Client: The target is a bacteriophage protein from Mycolicibacterium: MSDIVTRARELLAGITPGPWIAEYSGEQGNCVIPADAQSTREAVCVTRLYHQQADAEFIAAAPQLVADLADRIESAESLLRALVDADDCWFDHNGDCQAHGFFDGPCAHEQAKQFLGMKEADRG

The starting design is an 89-residue minibinder: PSPEAIERLIQGEDAYNDYFLRRFNLVNEREEVQEAGEGDAPQRVAAINAELASLKDKQLSALSEVIAYWRDAGDDGMVGDLQKIAADL

The two are predicted to dock like this:
Amino acid sequence: MSDIVTRARELLAGITPGPWIAEYSGEQGNCVIPADAQSTREAVCVTRLYHQQADAEFIAAAPQLVADLADRIESAESLLRALVDADDCWFDHNGDCQAHGFFDGPCAHEQAKQFLGMKEADRG
Amino acid sequence: PSPEAIERLIQGEDAYNDYFLRRFNLVNEREEVQEAGEGDAPQRVAAINAELASLKDKQLSALSEVIAYWRDAGDDGMVGDLQKIAADL
């Protein structure tokens, strides 16, 4: 699992449970509260000039956006690992990977291994 | 831009944000006073409401100074955004 996904999930575990919403009512101004809050006394934060509303909306959306992005990255990495594990590279006399058809440069299969941080530990 | 104009802008921004936070805290205090329901709650709520009204006037005044700076700078988009904020107070 990538370090960014792990860090994202560790941070999410420590915050006020979501979902969050931005609150704009006149007396309270711009703040971020849990969606089930009955009062701005439960506010996570307030936002200042100049982007009070946009900042509140972004902060309120961030927990779910980060969770969704982390889930999507994990799913993409899992699919990519399955594709890499199924087919190993084999290169012809010209250095072209015949297994995957990537010529004129590095094979995408090898780049995927590097991206995933796959170790050669199984050699030992 | 002149140092005096920049200083007035910063003072207006700081005052607006300070009055906003003070109003936010007072609204929360009013809820606590109402929930506690002590014998002096009506008097305390009335005092809080009077202070909220006073702070709203000060906040609008601070915002008008911020708007004046951006109007003089010719930034019509910023002026429009700030006028919407003022209208919602």
């Amino acid at each position: 699992m990538s370090d960014i996904v792990t860090r994202a999930r560790e941070l999410l575990a420590g915050i006020t449970p979501g979902p969050w919403i931005a609150e704009y009512s006149g007396e309270q101004g711009n703040c971020v509260i849990p969606a089930d809050a009955q009062s701005t006394r439960e506010a996570v934060c307030v936002t200042r000039l100049y982007h009070q509303q946009a900042d509140a909306e972004f902060i309120a959306a961030a927990p779910q956006l980060v969770a969704d992005l982390a889930d999507r990255i994990e799913s993409a990495e899992s699919l990519l690992r399955a594709l890499v594990d199924a087919d190993d590279c084999w290169f012809d006399h010209n250095g072209d990977c015949q297994a995957h058809g990537f010529f004129d440069g590095p094979c995408a299969h090898e780049q995927a291994k590097q991206f995933l941080g796959m170790k050669e530990a199984d050699r030992g | 831009p002149s140092p005096e104009a920049i200083e007035r802008l910063i003072q207006g921004e700081d005052a607006y944000n300070d009055y906003f936070l003070r109003r936010f805290n007072l609204v929360n205090e009013r809820e606590e006073v109402q929930e506690a329901g002590e014998g002096d709650a009506p008097q305390r709520v009335a005092a809080i409401n009077a202070e909220l009204a006073s702070l709203k006037d000060k906040q609008l005044s601070a915002l008008s100074e911020v708007i004046a700076y951006w109007r003089d700078a010719g930034d019509d988009g910023m002026v429009g955004d700030l006028q919407k904020i003022a209208a919602d107070l």

Where do they meet?

Consultant: Mostly on the target's loops and strands. The binder's first helix runs past target residues E27 to C31, S39 to R41 and V46 to Q52, while all three binder helices gather around the target's Y50. Every structure and effect we discuss is a model's prediction, plausible but unverified.

Client: The start is our baseline. Binder E13 hydrogen-bonds to target Y50, and binder Y16 touches target L49 and Q52. How would you describe the predicted impact of E to D at position 13 with Y to F at position 16?

Consultant: Strongly negative, most likely. The model finds no reliable binding arrangement. The shorter aspartate may not reach Y50, though neither substitution is isolated.

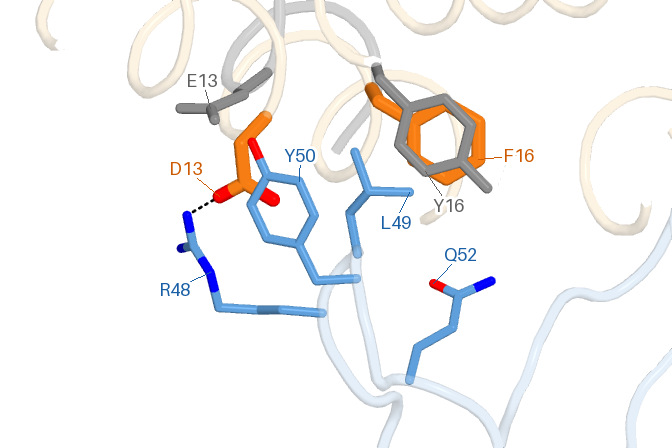
E to D at position 13 and Y to F at position 16 near target L49, Y50 and Q52, with old side chains gray, new ones orange and target residues blue. In every panel, a dashed line is a polar contact in that particular model; only those that persist from model to model count as bonds in the text.

Client: Binder F20 lies against target G29 and V46, and binder W70 hydrogen-bonds to target Y50. Is the variant with F to I at position 20 and W to H at position 70 better, worse or the same?

Consultant: Better, by prediction, so this becomes the baseline. I20 rests on target R48, H70 keeps the Y50 bond, and binder D88's backbone gains a bond to target Y24. Smaller side chains may let the binder settle more comfortably.

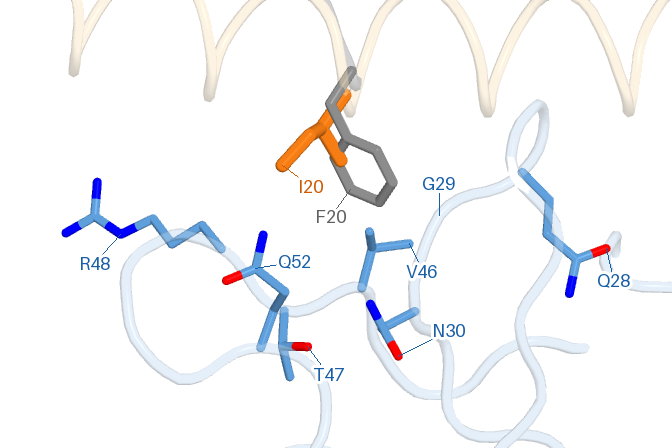
F to I at position 20, near target G29, V46 and R48.

Client: Binder Y16 touches target L49 and Q52, while H70 and M78 flank target Y50. With Y to F at position 16, H to M at position 70 and M to V at position 78, is the predicted binding weaker or stronger?

Consultant: Much weaker, the model predicts, with no dependable placement. Losing histidine's hydrogen bond and shortening methionine could undo the Y50 pocket.

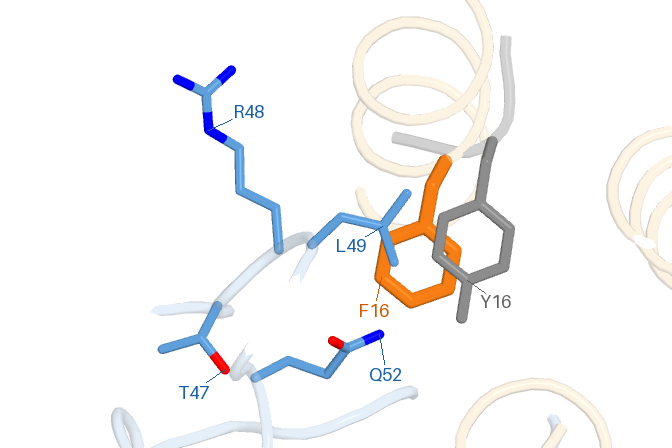
Y to F at position 16, overlaid on the earlier design's pose, near target L49 and Q52.

Client: Binder R23 contacts target G26 and E27, binder E31 bonds to target S39 and R41, and binder I85 grazes target Y50 and Q52. What is the impact of R to Y at position 23, E to D at position 31 and I to V at position 85?

Consultant: Very negative, in the model. Y23 still meets E27 and V85 brushes Q52, but D31 loses both bonds, perhaps because aspartate is too short.

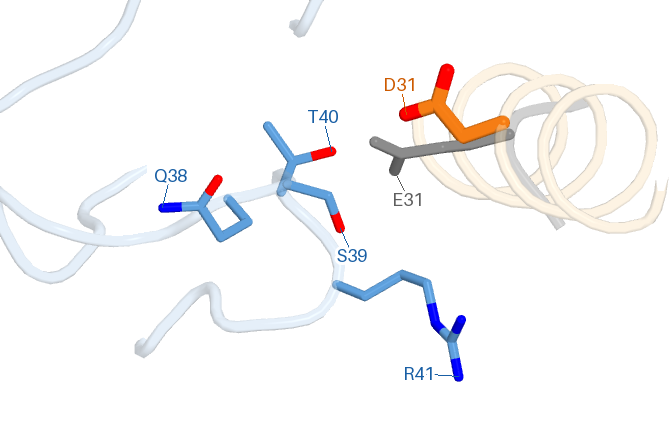
E to D at position 31, near target S39 and R41.

Client: Binder E35 forms a salt bridge with target R41, L52 grazes target E27, and L82 lines target Y50. How does the variant with E to R at position 35, L to I at position 52 and L to M at position 82 compare?

Consultant: Far worse, the prediction says. M82 still meets Y50 and I52 has no lasting contact. R35 puts a positive charge beside R41, so repulsion probably contributes.

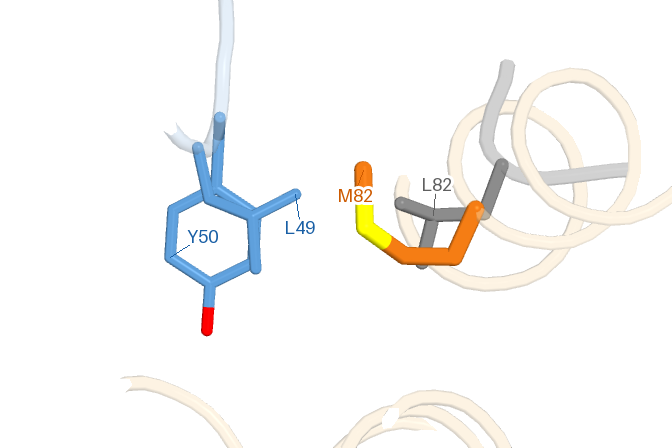
L to M at position 82, near target L49 and Y50.

Client: Binder Y16 touches target L49 and Q52, I20 touches target R48, and V66 touches target Y50. Is the predicted binding weaker or stronger with Y to F at position 16, I to Q at position 20 and V to I at position 66?

Consultant: Stronger, by prediction, and all three enter the baseline. F16 keeps L49 without the Q52 bond, and I66 keeps Y50. Q20 bonds to target E27's backbone and lies against G29, while binder F24 and N28 gain bonds to target Q28. A polar amide may suit that exposed backbone. Evidently F16 is tolerable here, despite appearing in earlier setbacks.

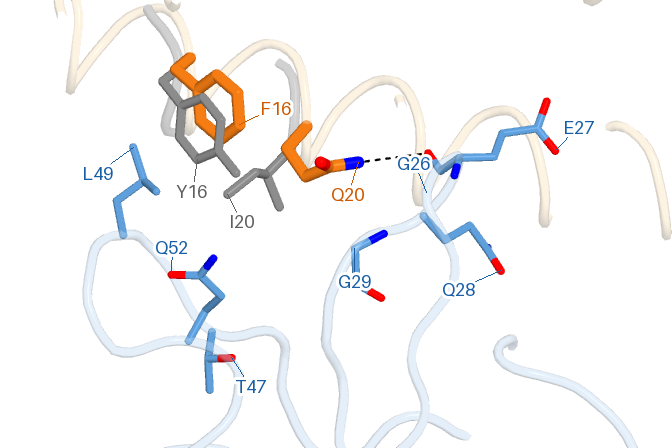
I to Q at position 20 and Y to F at position 16, near target E27, G29 and L49.

Client: Binder Q20 and R30 both bond to target E27, and I85 skims target L49 and Q52. What is the effect of Q to Y at position 20, R to H at position 30 and I to Y at position 85?

Consultant: Strongly negative, most likely. Y20 reaches target G29, N30 and V46, and Y85 leans on L49 and Q52. But H30 drops the salt bridge and the bonds to target Q28 go, which may outweigh the added packing.

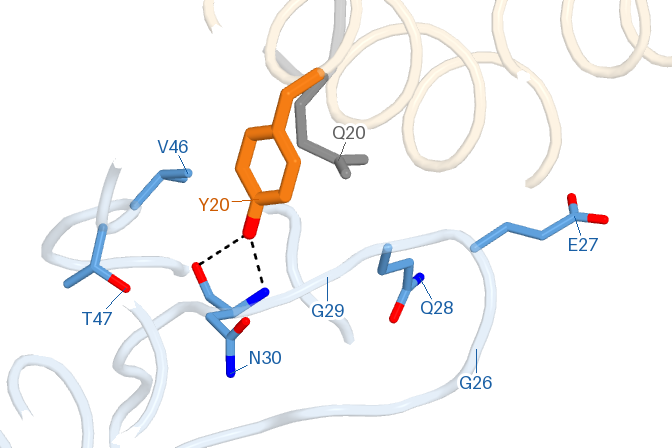
Q to Y at position 20, near target G29, N30 and V46.

Client: Binder E13 bonds to target Y50, E35 to target R41, and D88 to target Y24. Is the variant with E to Y at position 13, E to R at position 35 and D to K at position 88 better or worse?

Consultant: Much worse, as modelled. Y13 covers L49 and Y50 without a hydrogen bond, and K88 bonds to Y24 only through its backbone. Neither R35 nor binder E31 pairs with R41, again suggesting that acids belong there.

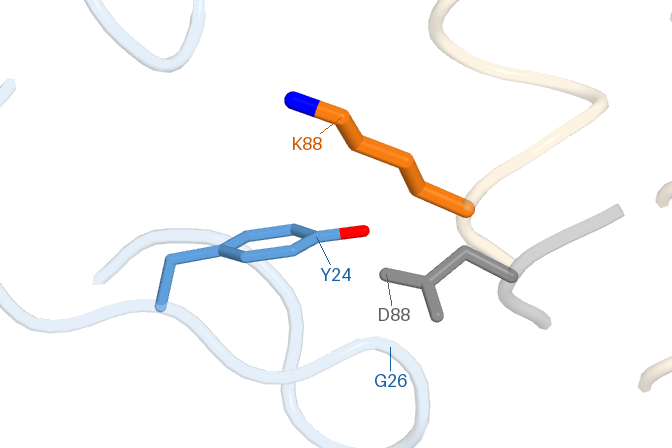
D to K at position 88, near target Y24 and G26.

Client: In the baseline, binder E13 and D88 still bond to target Y50 and Y24. With E to F at position 13 and D to Q at position 88, is the predicted binding weaker or stronger?

Consultant: Weaker, as computed. F13 spreads over target R48, L49 and Y50, and Q88 has just a backbone bond. Extra nonpolar contact seemingly cannot replace the side-chain bonds.

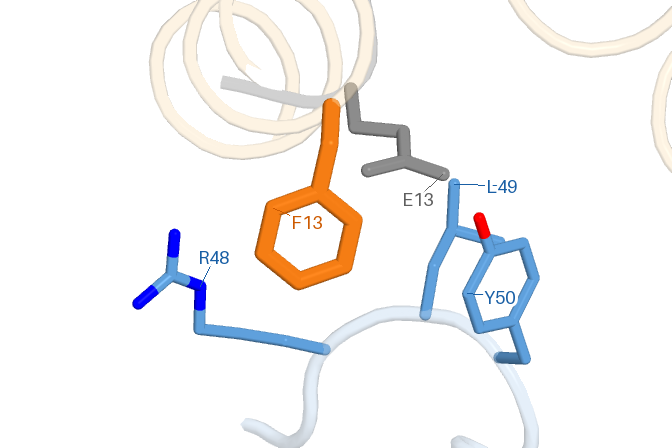
E to F at position 13, near target R48, L49 and Y50.

Client: Binder R23 and L52 touch target E27, and binder F24 nestles among target Q28, C31, T40, A43 and V46. What about R to N at position 23, F to Y at position 24 and L to F at position 52?

Consultant: The predicted impact is negative. N23 hardly reaches E27, though F52 meets it. The new tyrosine bonds to target T40's backbone but leaves Q28, so its hydroxyl may shift the ring.

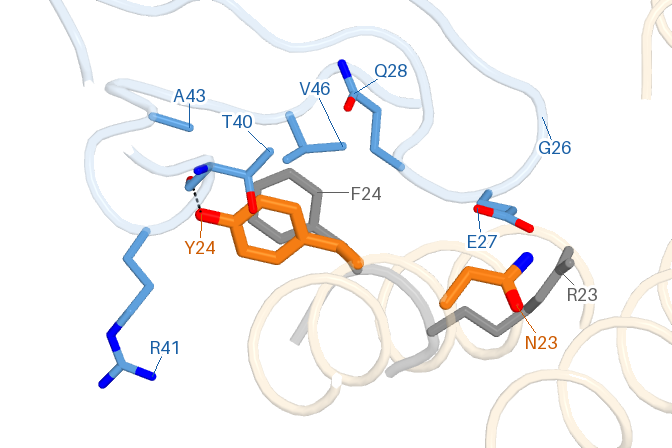
F to Y at position 24 and R to N at position 23, near target E27, Q28 and T40.

Client: Binder F24 fills that pocket, R30 pairs with target E27, and D88 bonds to target Y24. Better or worse with F to H at position 24, R to N at position 30 and D to Q at position 88?

Consultant: Worse, by prediction. H24 bonds to the backbone of target E27 and Q28 but leaves T40 and A43, possibly underfilling the pocket. N30 loses the salt bridge, and Q88 bonds only through its backbone.

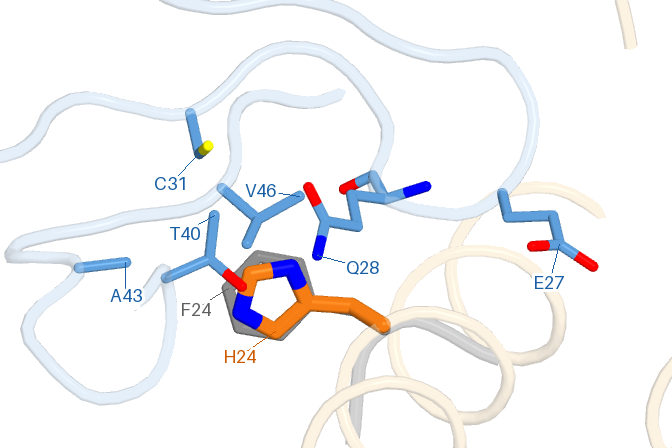
F to H at position 24, near target Q28, C31 and V46.

Client: Binder F16 covers target L49, with F24 and D88 as before. Would F to M at position 16, F to T at position 24 and D to N at position 88 be expected to weaken or strengthen binding?

Consultant: Weaken it greatly, the model predicts. No convincing complex emerges. Threonine may leave the pocket largely empty.

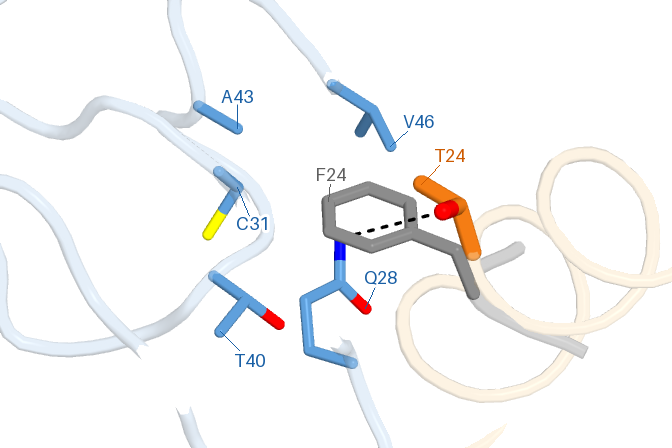
F to T at position 24, near target C31, A43 and V46.

Client: Binder E13 bonds to target Y50, R23 rests on target E27, and E32 on target R41. How would you rate E to Q at position 13, R to N at position 23 and E to D at position 32?

Consultant: Strongly negative, most likely. Yet Q13 keeps its bond, N23 bonds to E27's backbone, and D32 pairs with R41. Binder Q20 and D88 lose side-chain bonds, but the contacts hardly explain so large a drop.

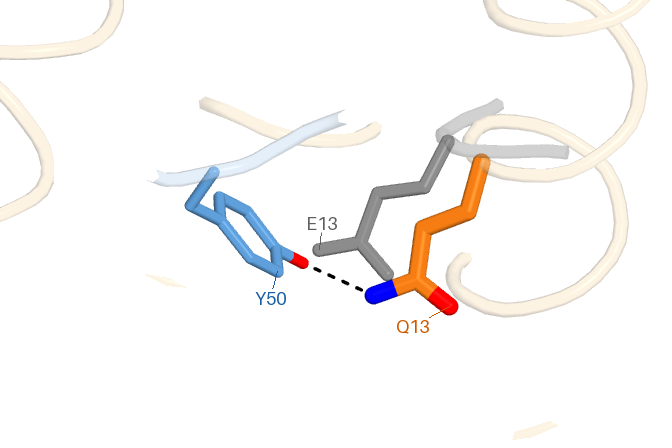
E to Q at position 13, beside target Y50.

Client: With binder F24 in its pocket and E32 on target R41, is F to M at position 24 with E to D at position 32 better or worse?

Consultant: Worse, in the model. M24 loses target A43 and the bond to Q28. D32 pairs with R41, but binder E31 and E35 stop doing so, probably a poor trade.

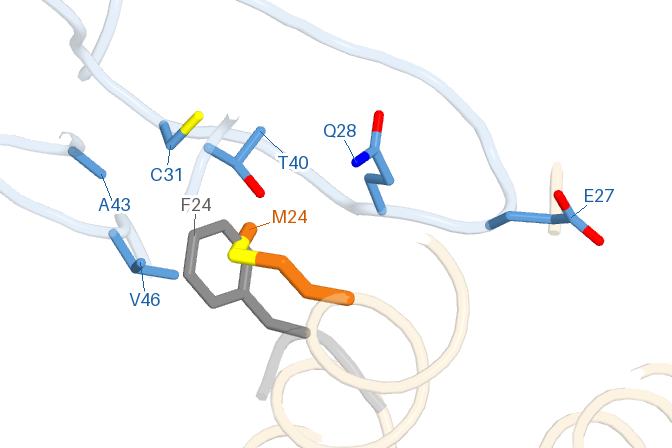
F to M at position 24, near target Q28, T40 and A43.

Client: Binder Q20 bonds to target E27's backbone, and I66 touches target Y50. Is the modelled binding weaker or stronger with Q to F at position 20 and I to V at position 66?

Consultant: Much weaker, by prediction. These starting residues regain their old contacts, but the E27 bond goes, as does binder D88's bond to target Y24. That suggests Q20, I66 or both drove the earlier gain.

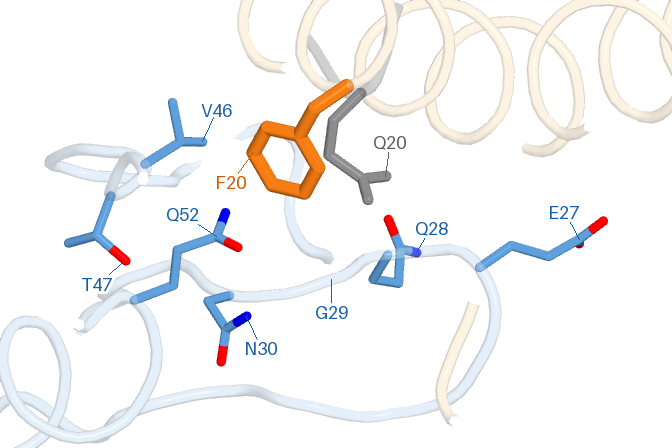
Q to F at position 20, near target E27, G29 and V46.

Client: Binder E13 bonds to target Y50, F16 covers target L49, and N17 bonds to L49's backbone. What is the impact of E to W at position 13, F to S at position 16 and N to F at position 17?

Consultant: Very negative, most likely. W13 and F17 touch target Y50 and R48 respectively without hydrogen bonds, and S16 scarcely reaches L49. Binder Q20 switches partners, suggesting the helix slips.

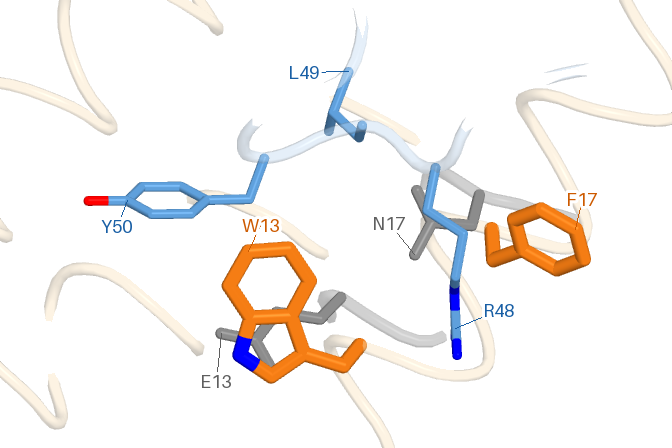
N to F at position 17 and E to W at position 13, near target R48, L49 and Y50.

Client: Binder N28 bonds to target Q28 and T40, E31 to target S39 and R41, and I66 touches target Y50. How does the variant with N to D at position 28, E to F at position 31 and I to Q at position 66 compare?

Consultant: Far worse, as computed. D28 keeps its bonds, but F31 finds no stable partner. Q66 bonds to Y50 while binder E13 loses its own bond there, perhaps through competition.

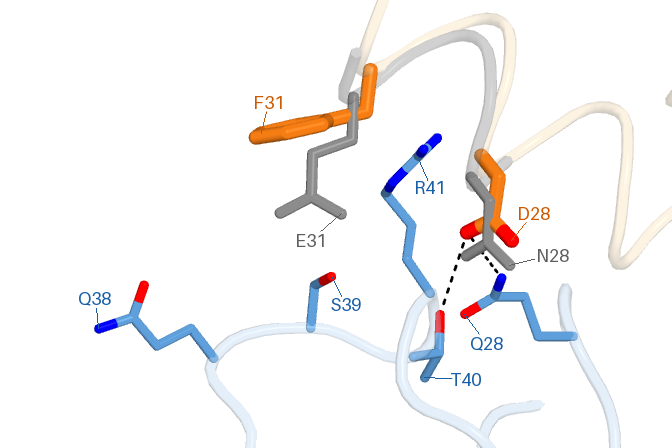
N to D at position 28 and E to F at position 31, near target S39, T40 and R41.

Client: Binder L9 grazes target Y50, R23 rests on target E27, and D88 bonds to target Y24. With L to R at position 9, R to L at position 23 and D to N at position 88, is the predicted binding weaker or stronger?

Consultant: Weaker, as modelled. R9 and L23 make only glancing contact, and N88 bonds through its backbone instead. Binder Q20 also leaves E27 and G29, which may loosen the hold on that loop.

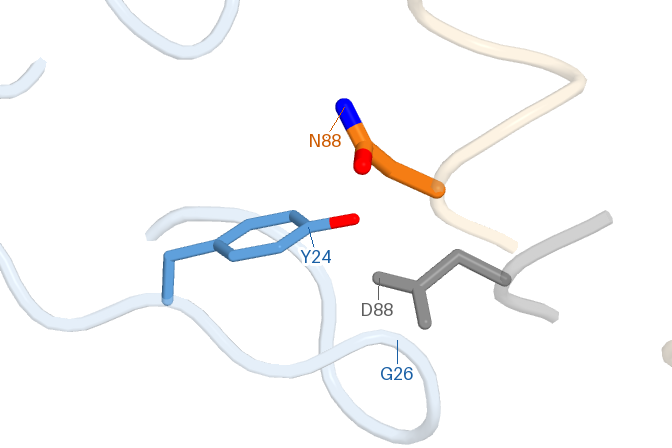
D to N at position 88, near target Y24 and G26.

Client: Which design comes out best?

Consultant: The one with F16, Q20, I66 and H70, predicted to bind far better than the start, with a confidently modelled interface: PSPEAIERLIQGEDAFNDYQLRRFNLVNEREEVQEAGEGDAPQRVAAINAELASLKDKQLSALSEIIAYHRDAGDDGMVGDLQKIAADL

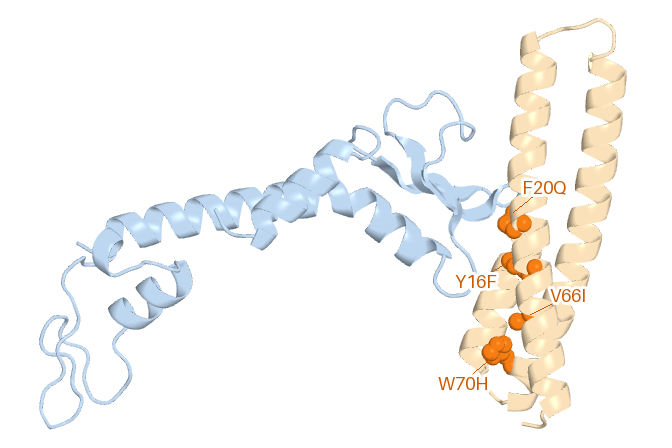
The final complex, with the target pale blue, the binder pale orange and side chains that differ from the start as orange spheres.

Client: So what does this target want?

Consultant: These substitutions all come in groups, so individual preferences are inferences. The predictions favor enclosing target Y50 with nonpolar binder residues I66, M78 and L82, plus hydrogen bonds from E13 and H70. At target L49, they favor the binder's F16 ring and N17's bond to the backbone.

The pocket around target C31, A43 and V46 appears to suit phenylalanine at binder position 24. Target E27 and Q28 suit polar partners in binder Q20 and N28, with arginines at 23 and 30. Target R41 favors binder glutamates at 31, 32 and 35, and target Y24 an aspartate at 88.

The predictions discourage positive charge near target R41, shortening binder E13 or E31, and trading hydrogen-bonding side chains for aromatic bulk at binder positions 13, 17, 20 and 31.